Engineer: The target is an anti-sigma factor antagonist from Gammaproteobacteria.

Target sequence: MRYEISQQGNSTVLQVNEERFDAKLAPQFREVLETLTPDLSPNVVLDISNVKFMDSSGLGAVMGVYKMLRDKKIAVANAQKPVQDLFKLTRMDRLIKTYTSVDEALATAV

Starting minibinder sequence: ERWSRRELREIFELFEELVERVDDFELTREGSTYTLALVDRRTGEIIAVIAEARSLREIKRQLSELLEIQREFF

Predicted structure:
Amino acid sequence: MRYEISQQGNSTVLQVNEERFDAKLAPQFREVLETLTPDLSPNVVLDISNVKFMDSSGLGAVMGVYKMLRDKKIAVANAQKPVQDLFKLTRMDRLIKTYTSVDEALATAV
Amino acid sequence: ERWSRRELREIFELFEELVERVDDFELTREGSTYTLALVDRRTGEIIAVIAEARSLREIKRQLSELLEIQREFF
């Protein structure tokens, strides 16, 4: 999985540099987050601005990481319309907060 | 249409539980790829792709995984 990671205050921003977040990517995403866990800040922002397509496997991977990182605040930023619709249809937007930009996600991370 | 009635029933039951809607959904196959999507009946446009895989078994597995998460939290 192609990604970039940065630290900004008490927040880690992980940018997913893939266009399809599907069954091929899902296990790679889980493995990356598992490996990064010791280094993650208390607030984690998943920047998915490059993701044009997500299905239930991709969403399952995001939510699996949400469960794994219960001691942290996890947010999603920059979800494109098809991805936003998937979160809403499955009610996952009630569990993980979504923001229109990384800056908005960081502003609420006090 | 040539899909097993049991497999189709299982997939539709999982889908209906996963997405609190009874709106139009379609299970289609192009080549070796199955796509389960929510479709706007008026326009025929895909509202969201729920699952995409090379077998119905994998479609069921993907839906079941999300349902387990939903059941844990909702």

Analyst: All structures and binding effects discussed here are predictions, not measurements.

Engineer: The first trial makes the binder swaps F73Y and F74L. What happens?

Analyst: Predicted binding is improved. At the end of the binder's second helix, Tyr73 still lies against target Tyr66, Lys67 and Leu95, while Leu74 beside it still meets target Arg91, Arg94 and Leu95. Binder Glu52 also ends up near the like-charged target Asp55. These contacts don't explain the gain. Both swaps enter the parent sequence, the best design so far, on which each trial builds.

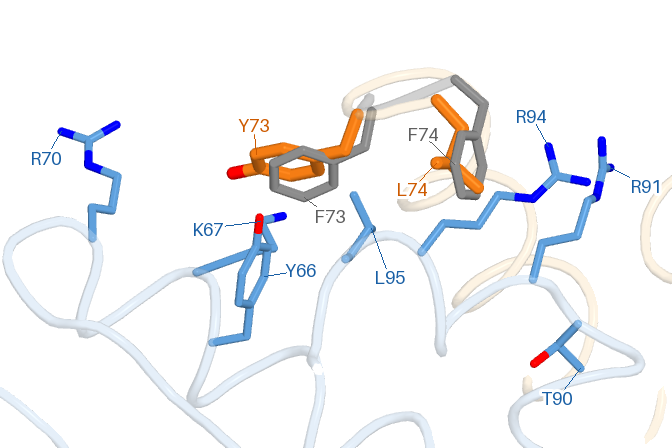
F73Y and F74L beside target Tyr66, Lys67, Arg91, Arg94 and Leu95, with old side chains gray, new ones orange and target residues blue. Throughout, dashed lines are the polar contacts of just the one model drawn; only those that persist from model to model count as bonds in the text.

Engineer: What about R21G with A48L?

Analyst: That pair comes out far ahead in the prediction. On the binder's third strand, Ala48 only grazes target Leu89, whereas Leu48 reaches target Pro82 and Asp85. The longer hydrophobic side chain plausibly fills space against that target helix. Binder loop position 21 has no lasting contact either way, but glycine could alter the loop, so the credit can't be divided. Both swaps are kept.

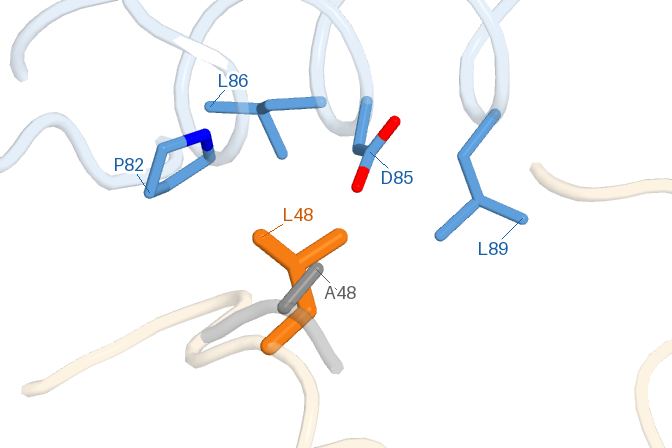
A48L with target Pro82, Asp85, Leu86 and Leu89.

Engineer: How do Y34F and Q62R fare?

Analyst: They score below the parent sequence and are dropped. Gln62, in the binder's second helix, hydrogen-bonds to target Ser56 and Ser57. Arginine gains a salt bridge to target Asp55 but gives up the Ser56 bond, so it may fit this polar spot less well. Binder position 34, on the second strand, stays out of steady contact.

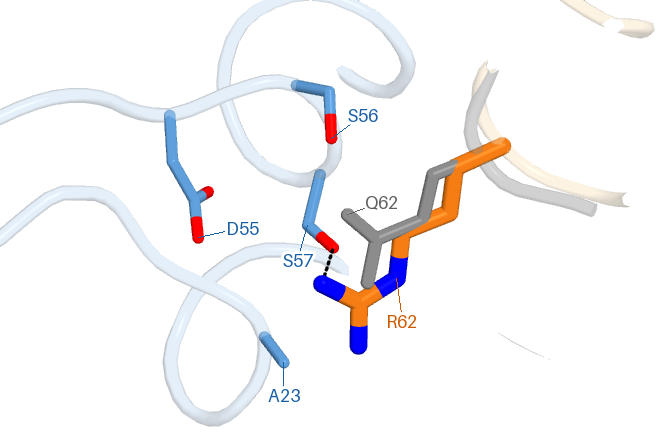
Q62R near target Asp55, Ser56 and Ser57.

Engineer: And I11V with A51S?

Analyst: Predicted binding is essentially unchanged, so neither is kept. On the binder's third strand, Ser51 turns alanine's faint contact into a hydrogen bond with target Ser56. Meanwhile binder Glu20 loses its salt bridges to target Arg91 and Arg94, possibly offsetting that. Position 11, in the binder's first helix, has no steady partner on the target.

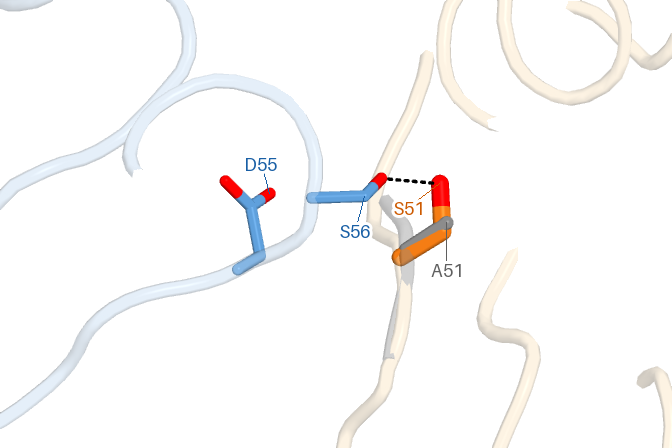
A51S beside target Asp55 and Ser56.

Engineer: What do E17L and Y73F do?

Analyst: They score about level with the parent sequence, which stands. Position 17, in the binder's first helix, only brushes target Arg91 with either side chain. Binder Phe73 keeps tyrosine's partners, suggesting that the hydroxyl adds little.

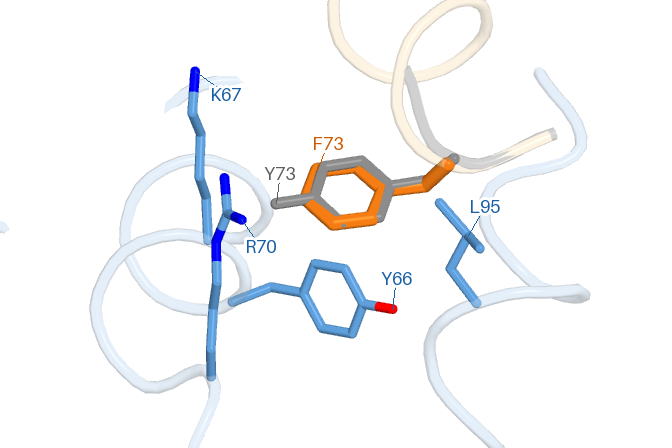
Y73F with target Tyr66, Lys67, Arg70 and Leu95.

Engineer: What comes of W3M and L38V?

Analyst: A predicted gain, and both join the parent sequence. On the binder's second strand, the shorter Val38 largely withdraws from target Leu89. Binder Glu20 gains a backbone-to-backbone hydrogen bond with that leucine, and binder Leu48 adds contact with target Leu86. Trimming a side chain may let its neighbors settle closer, though binder loop residue Met3 could contribute despite having no steady target contact.

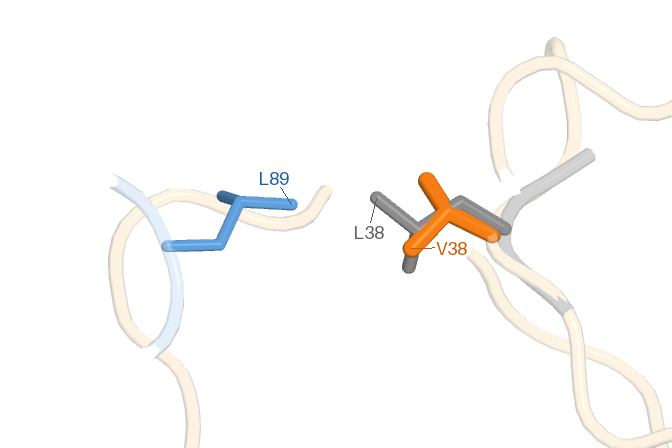
L38V next to target Leu89.

Engineer: How about L27V and V49I?

Analyst: The prediction hardly moves, and neither is adopted. On the binder's third strand, Ile49 rests against target Phe53 as valine does, so the extra carbon seems to offer nothing. Position 27, on the binder's first strand, doesn't steadily engage the target.

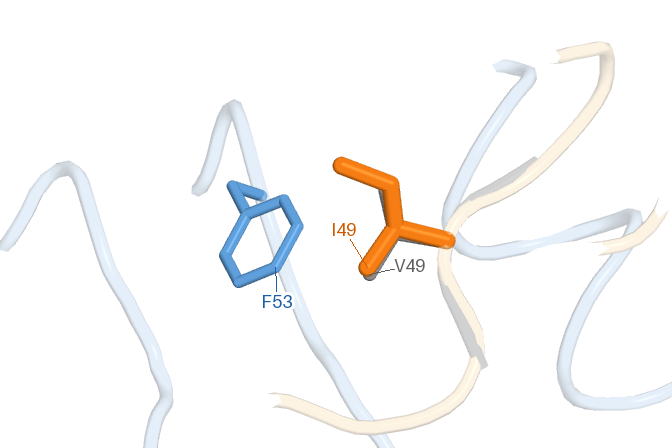
V49I beside target Phe53.

Engineer: And E26G with V49T?

Analyst: Predicted binding is about the same, so the parent sequence stays. Binder Thr49, polar but shaped like valine, still meets target Phe53, suggesting this spot accepts various branched side chains. Binder Leu48 loses target Leu86 at no evident cost, and the binder's first-strand position 26 has no lasting contact.

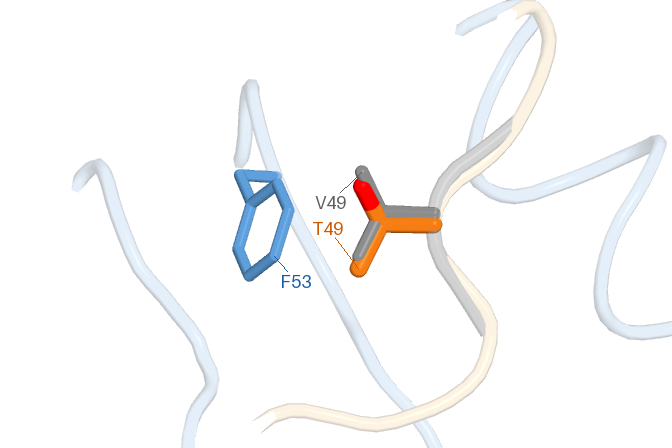
V49T beside target Phe53.

Engineer: What happens with L48F and Q62T?

Analyst: A large predicted loss, and both are discarded. Binder Phe48 keeps target Asp85 but trades Pro82 and Leu86 for Leu89. Binder Thr62 still touches target Ser56 and Ser57, without glutamine's hydrogen bonds. The rigid ring may fit poorly and threonine may be too short to bond, but this trial can't separate the two.

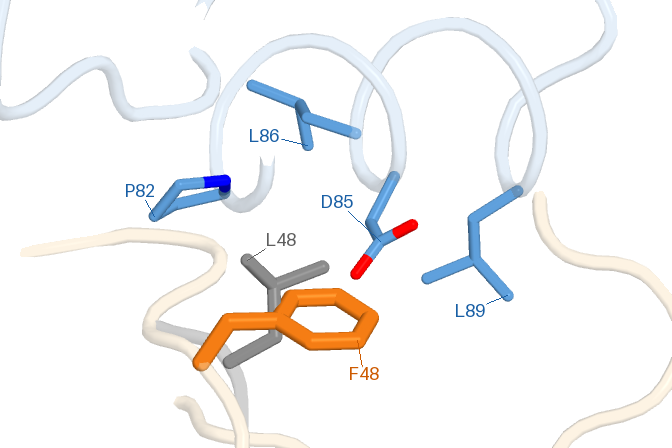
L48F with target Pro82, Asp85, Leu86 and Leu89.

Engineer: Where do V19T and Y73F land?

Analyst: Roughly even with the parent sequence in the prediction, so neither carries forward. Binder loop residue Thr19 retains valine's contact with target Leu89, and binder Phe73 again keeps the same partners. Binder Ile50 gains contact with target Leu89, while the Glu20 backbone bond to it disappears, as does binder Leu48's contact with target Leu86.

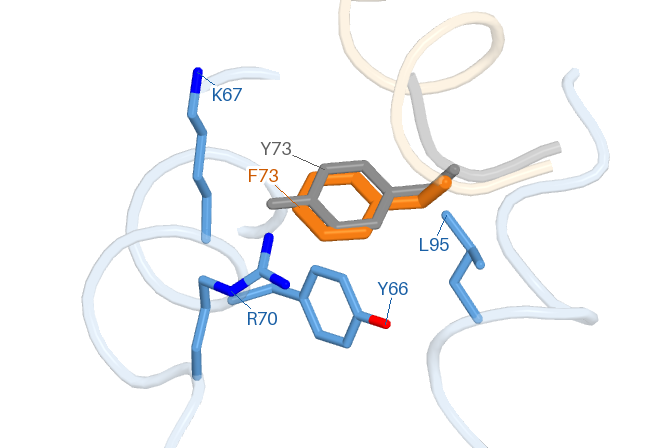
Y73F near target Tyr66, Lys67, Arg70 and Leu95.

Engineer: What about E52R and E65W?

Analyst: Predicted binding is effectively unchanged, and the pair is set aside. On the binder's third strand, Arg52 replaces a salt bridge to target Arg20 with a like-charge pairing, but ends the one with target Asp55. In the binder's second helix, Trp65 gives up a salt bridge to target Arg30 to lie against target Gly60 and hydrogen-bond to its backbone. These exchanges may cancel.

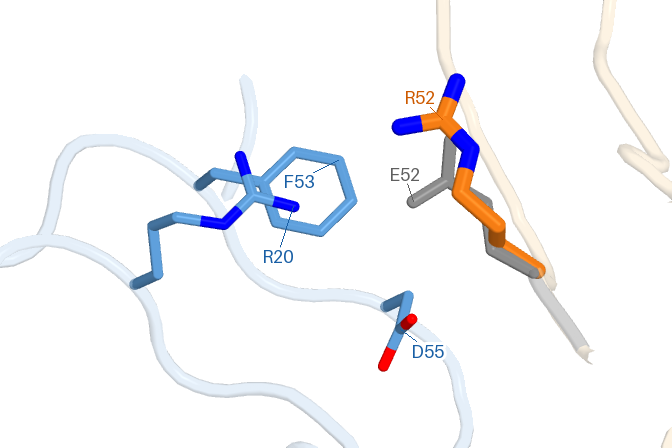
E52R with target Arg20, Phe53 and Asp55.

Engineer: How do E52D and Y73R compare?

Analyst: They come out far behind in the prediction and aren't kept. The shorter binder Asp52 loses steady target contact, including the Arg20 salt bridge. Binder Arg73 keeps target Tyr66 and Leu95 but exchanges Lys67 for Met63. A positive charge may suit this lysine-bordered patch less than an aromatic ring does, though either swap could be responsible.

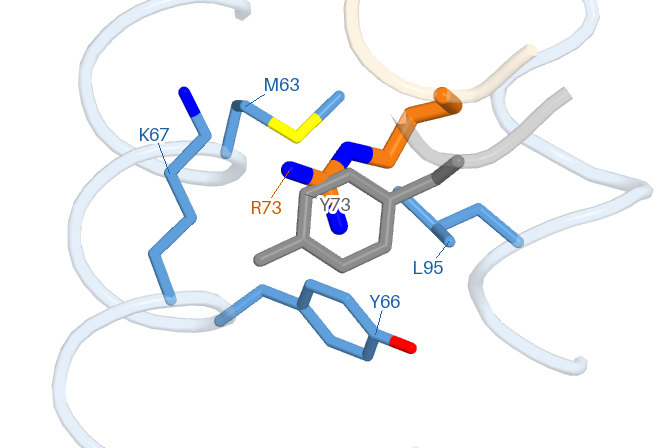
Y73R among target Met63, Tyr66, Lys67 and Leu95.

Engineer: And Q62D with I69A?

Analyst: Predicted binding is reduced, so the parent sequence holds. Binder Asp62 preserves hydrogen bonds to target Ser56 and Ser57. Further along that binder helix, Ile69 covers target Met63, Lys67 and Met92, while alanine only skims the methionines. Lost hydrophobic packing is a likely cause, but the new charge may also matter.

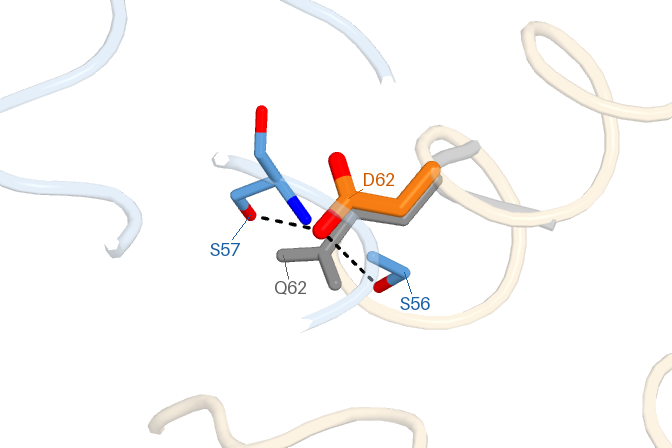
Q62D beside target Ser56 and Ser57.

Engineer: What do L48H and Y73W give?

Analyst: A predicted loss, so neither stays. Binder Trp73 retains tyrosine's partners and adds target Arg70. Binder His48, like phenylalanine earlier, leaves target Pro82 and Leu86 for Leu89. The repeated pattern hints that flat rings fit there less well than leucine, although neither ring is tried alone.

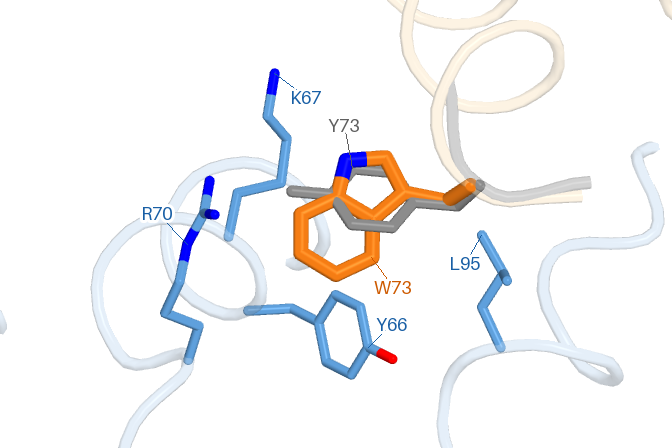
Y73W with target Tyr66, Lys67, Arg70 and Leu95.

Engineer: What if Y34F and Y73F come together?

Analyst: They score about the same as the parent sequence, which is retained. Binder Phe34 has no steady target contact, and Phe73 covers the usual patch. Both hydroxyls look dispensable, which points to Q62R as the likelier cause of the earlier loss alongside Y34F.

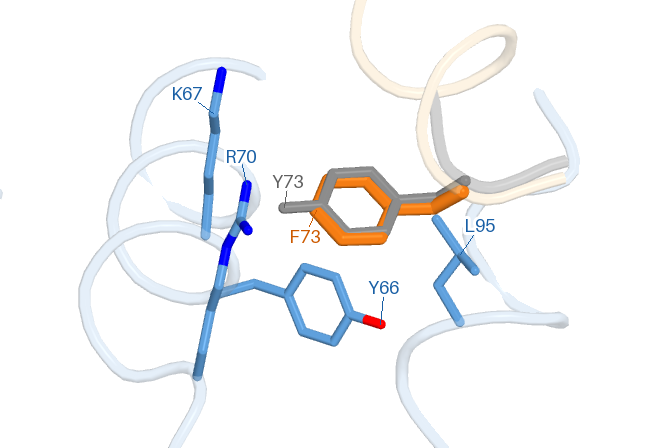
Y73F beside target Tyr66, Lys67, Arg70 and Leu95.

Engineer: How does the trial with L18G and Q70S go?

Analyst: Predicted binding is sharply reduced, and both are dropped. In the binder's first helix, Gly18 loses leucine's contact with target Thr90. In its second helix, Ser70 keeps the hydrogen bond to that threonine's backbone but loses the one to target Arg91. Binder Glu20 also lets go of target Leu89, Arg91 and Arg94. Glycine may loosen the helix and adjoining loop, while serine probably lacks glutamine's reach.

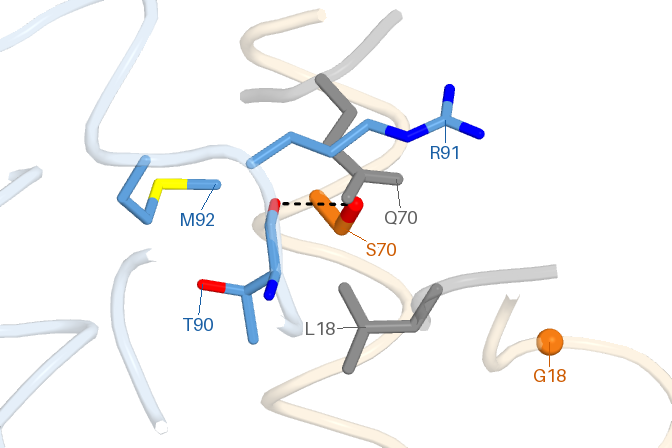
L18G and Q70S near target Thr90, Arg91 and Met92.

Engineer: And E52Y with E65Y?

Analyst: There is no clear predicted change, so the parent sequence remains. The salt bridges to target Arg20 and Arg30 go. Instead, binder Tyr52 hydrogen-bonds to target Arg20 and Asp22 and lies against Phe53 and Asp55, while binder Tyr65 meets target Gly60. The new contacts may simply compensate for the old.

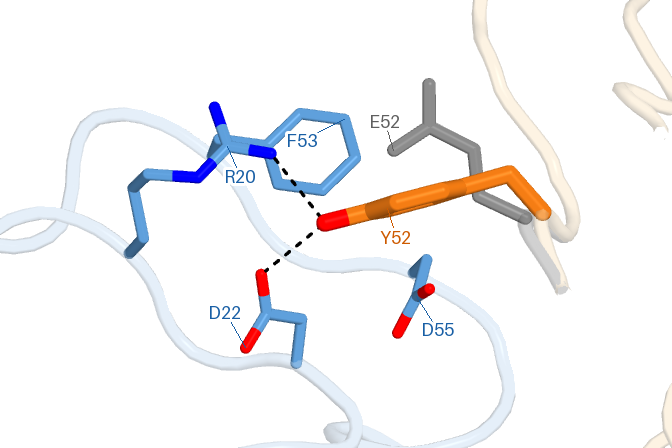
E52Y with target Arg20, Asp22, Phe53 and Asp55.

Engineer: What about L18T and I69V?

Analyst: They come out behind in the prediction and are left out. Binder Thr18 only grazes target Leu89, Thr90 and Arg91. Binder Val69 keeps target Met63 and Met92 but loses Lys67, and binder Leu66 shifts from target Ser56 and Leu59 toward Met63 and Thr90. As in the earlier trials at positions 18 and 69, smaller side chains may leave the interface underfilled.

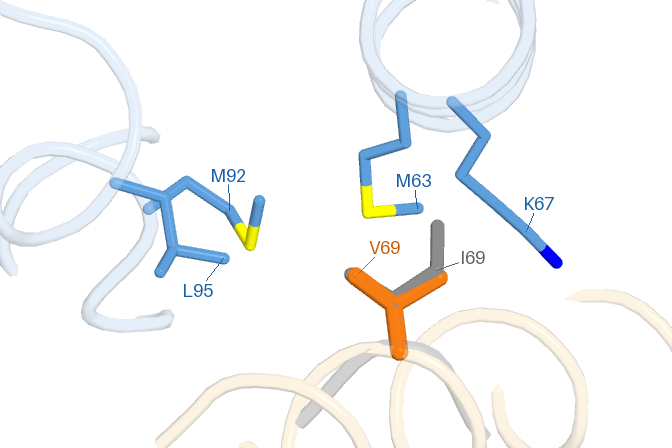
I69V among target Met63, Lys67, Met92 and Leu95.

Engineer: Which design is best overall?

Analyst: The one carrying W3M, R21G, L38V, A48L, F73Y and F74L. It scores far above the start in predicted binding, and its interface is modelled with confidence.

Final sequence: ERMSRRELREIFELFEELVEGVDDFELTREGSTYTLAVVDRRTGEIILVIAEARSLREIKRQLSELLEIQREYL

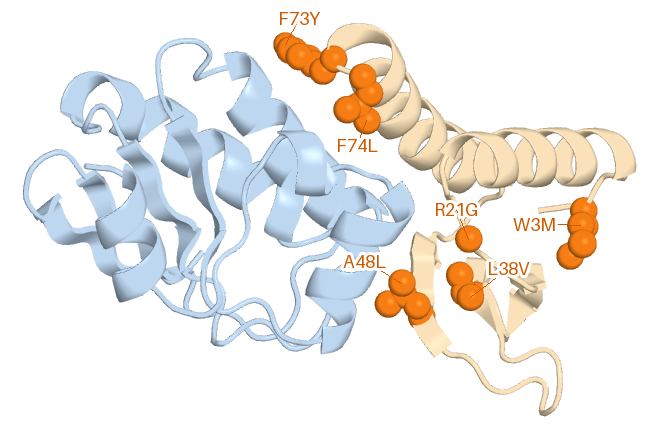
The final complex, with the target pale blue, the binder pale orange and side chains that differ from the start as orange spheres.

Engineer: So what does this target want from a binder?

Analyst: The predictions favor substantial aliphatic side chains against its helices: binder Leu48 on target Pro82, Asp85 and Leu86, binder Leu18 on target Thr90, and binder Ile69 on target Met63, Lys67 and Met92. They also favor tyrosine or phenylalanine at binder position 73, and glutamines at 62 and 70 to hydrogen-bond with target Ser56 and Ser57, and Thr90 and Arg91, respectively. Binder Gly21, Val38 and Leu74 accompany predicted gains. Binder Ile50, Leu66 and Glu20 also form part of the interface but are never swapped.

Binder position 49 accepts valine, isoleucine or threonine, and 52 and 65 can trade salt bridges for other contacts. Because swaps come in pairs, individual preferences are inferences. With that caution, the predictions favor keeping rings away from binder position 48, arginine away from 62 and 73, and shorter side chains away from 18, 52, 62, 69 and 70.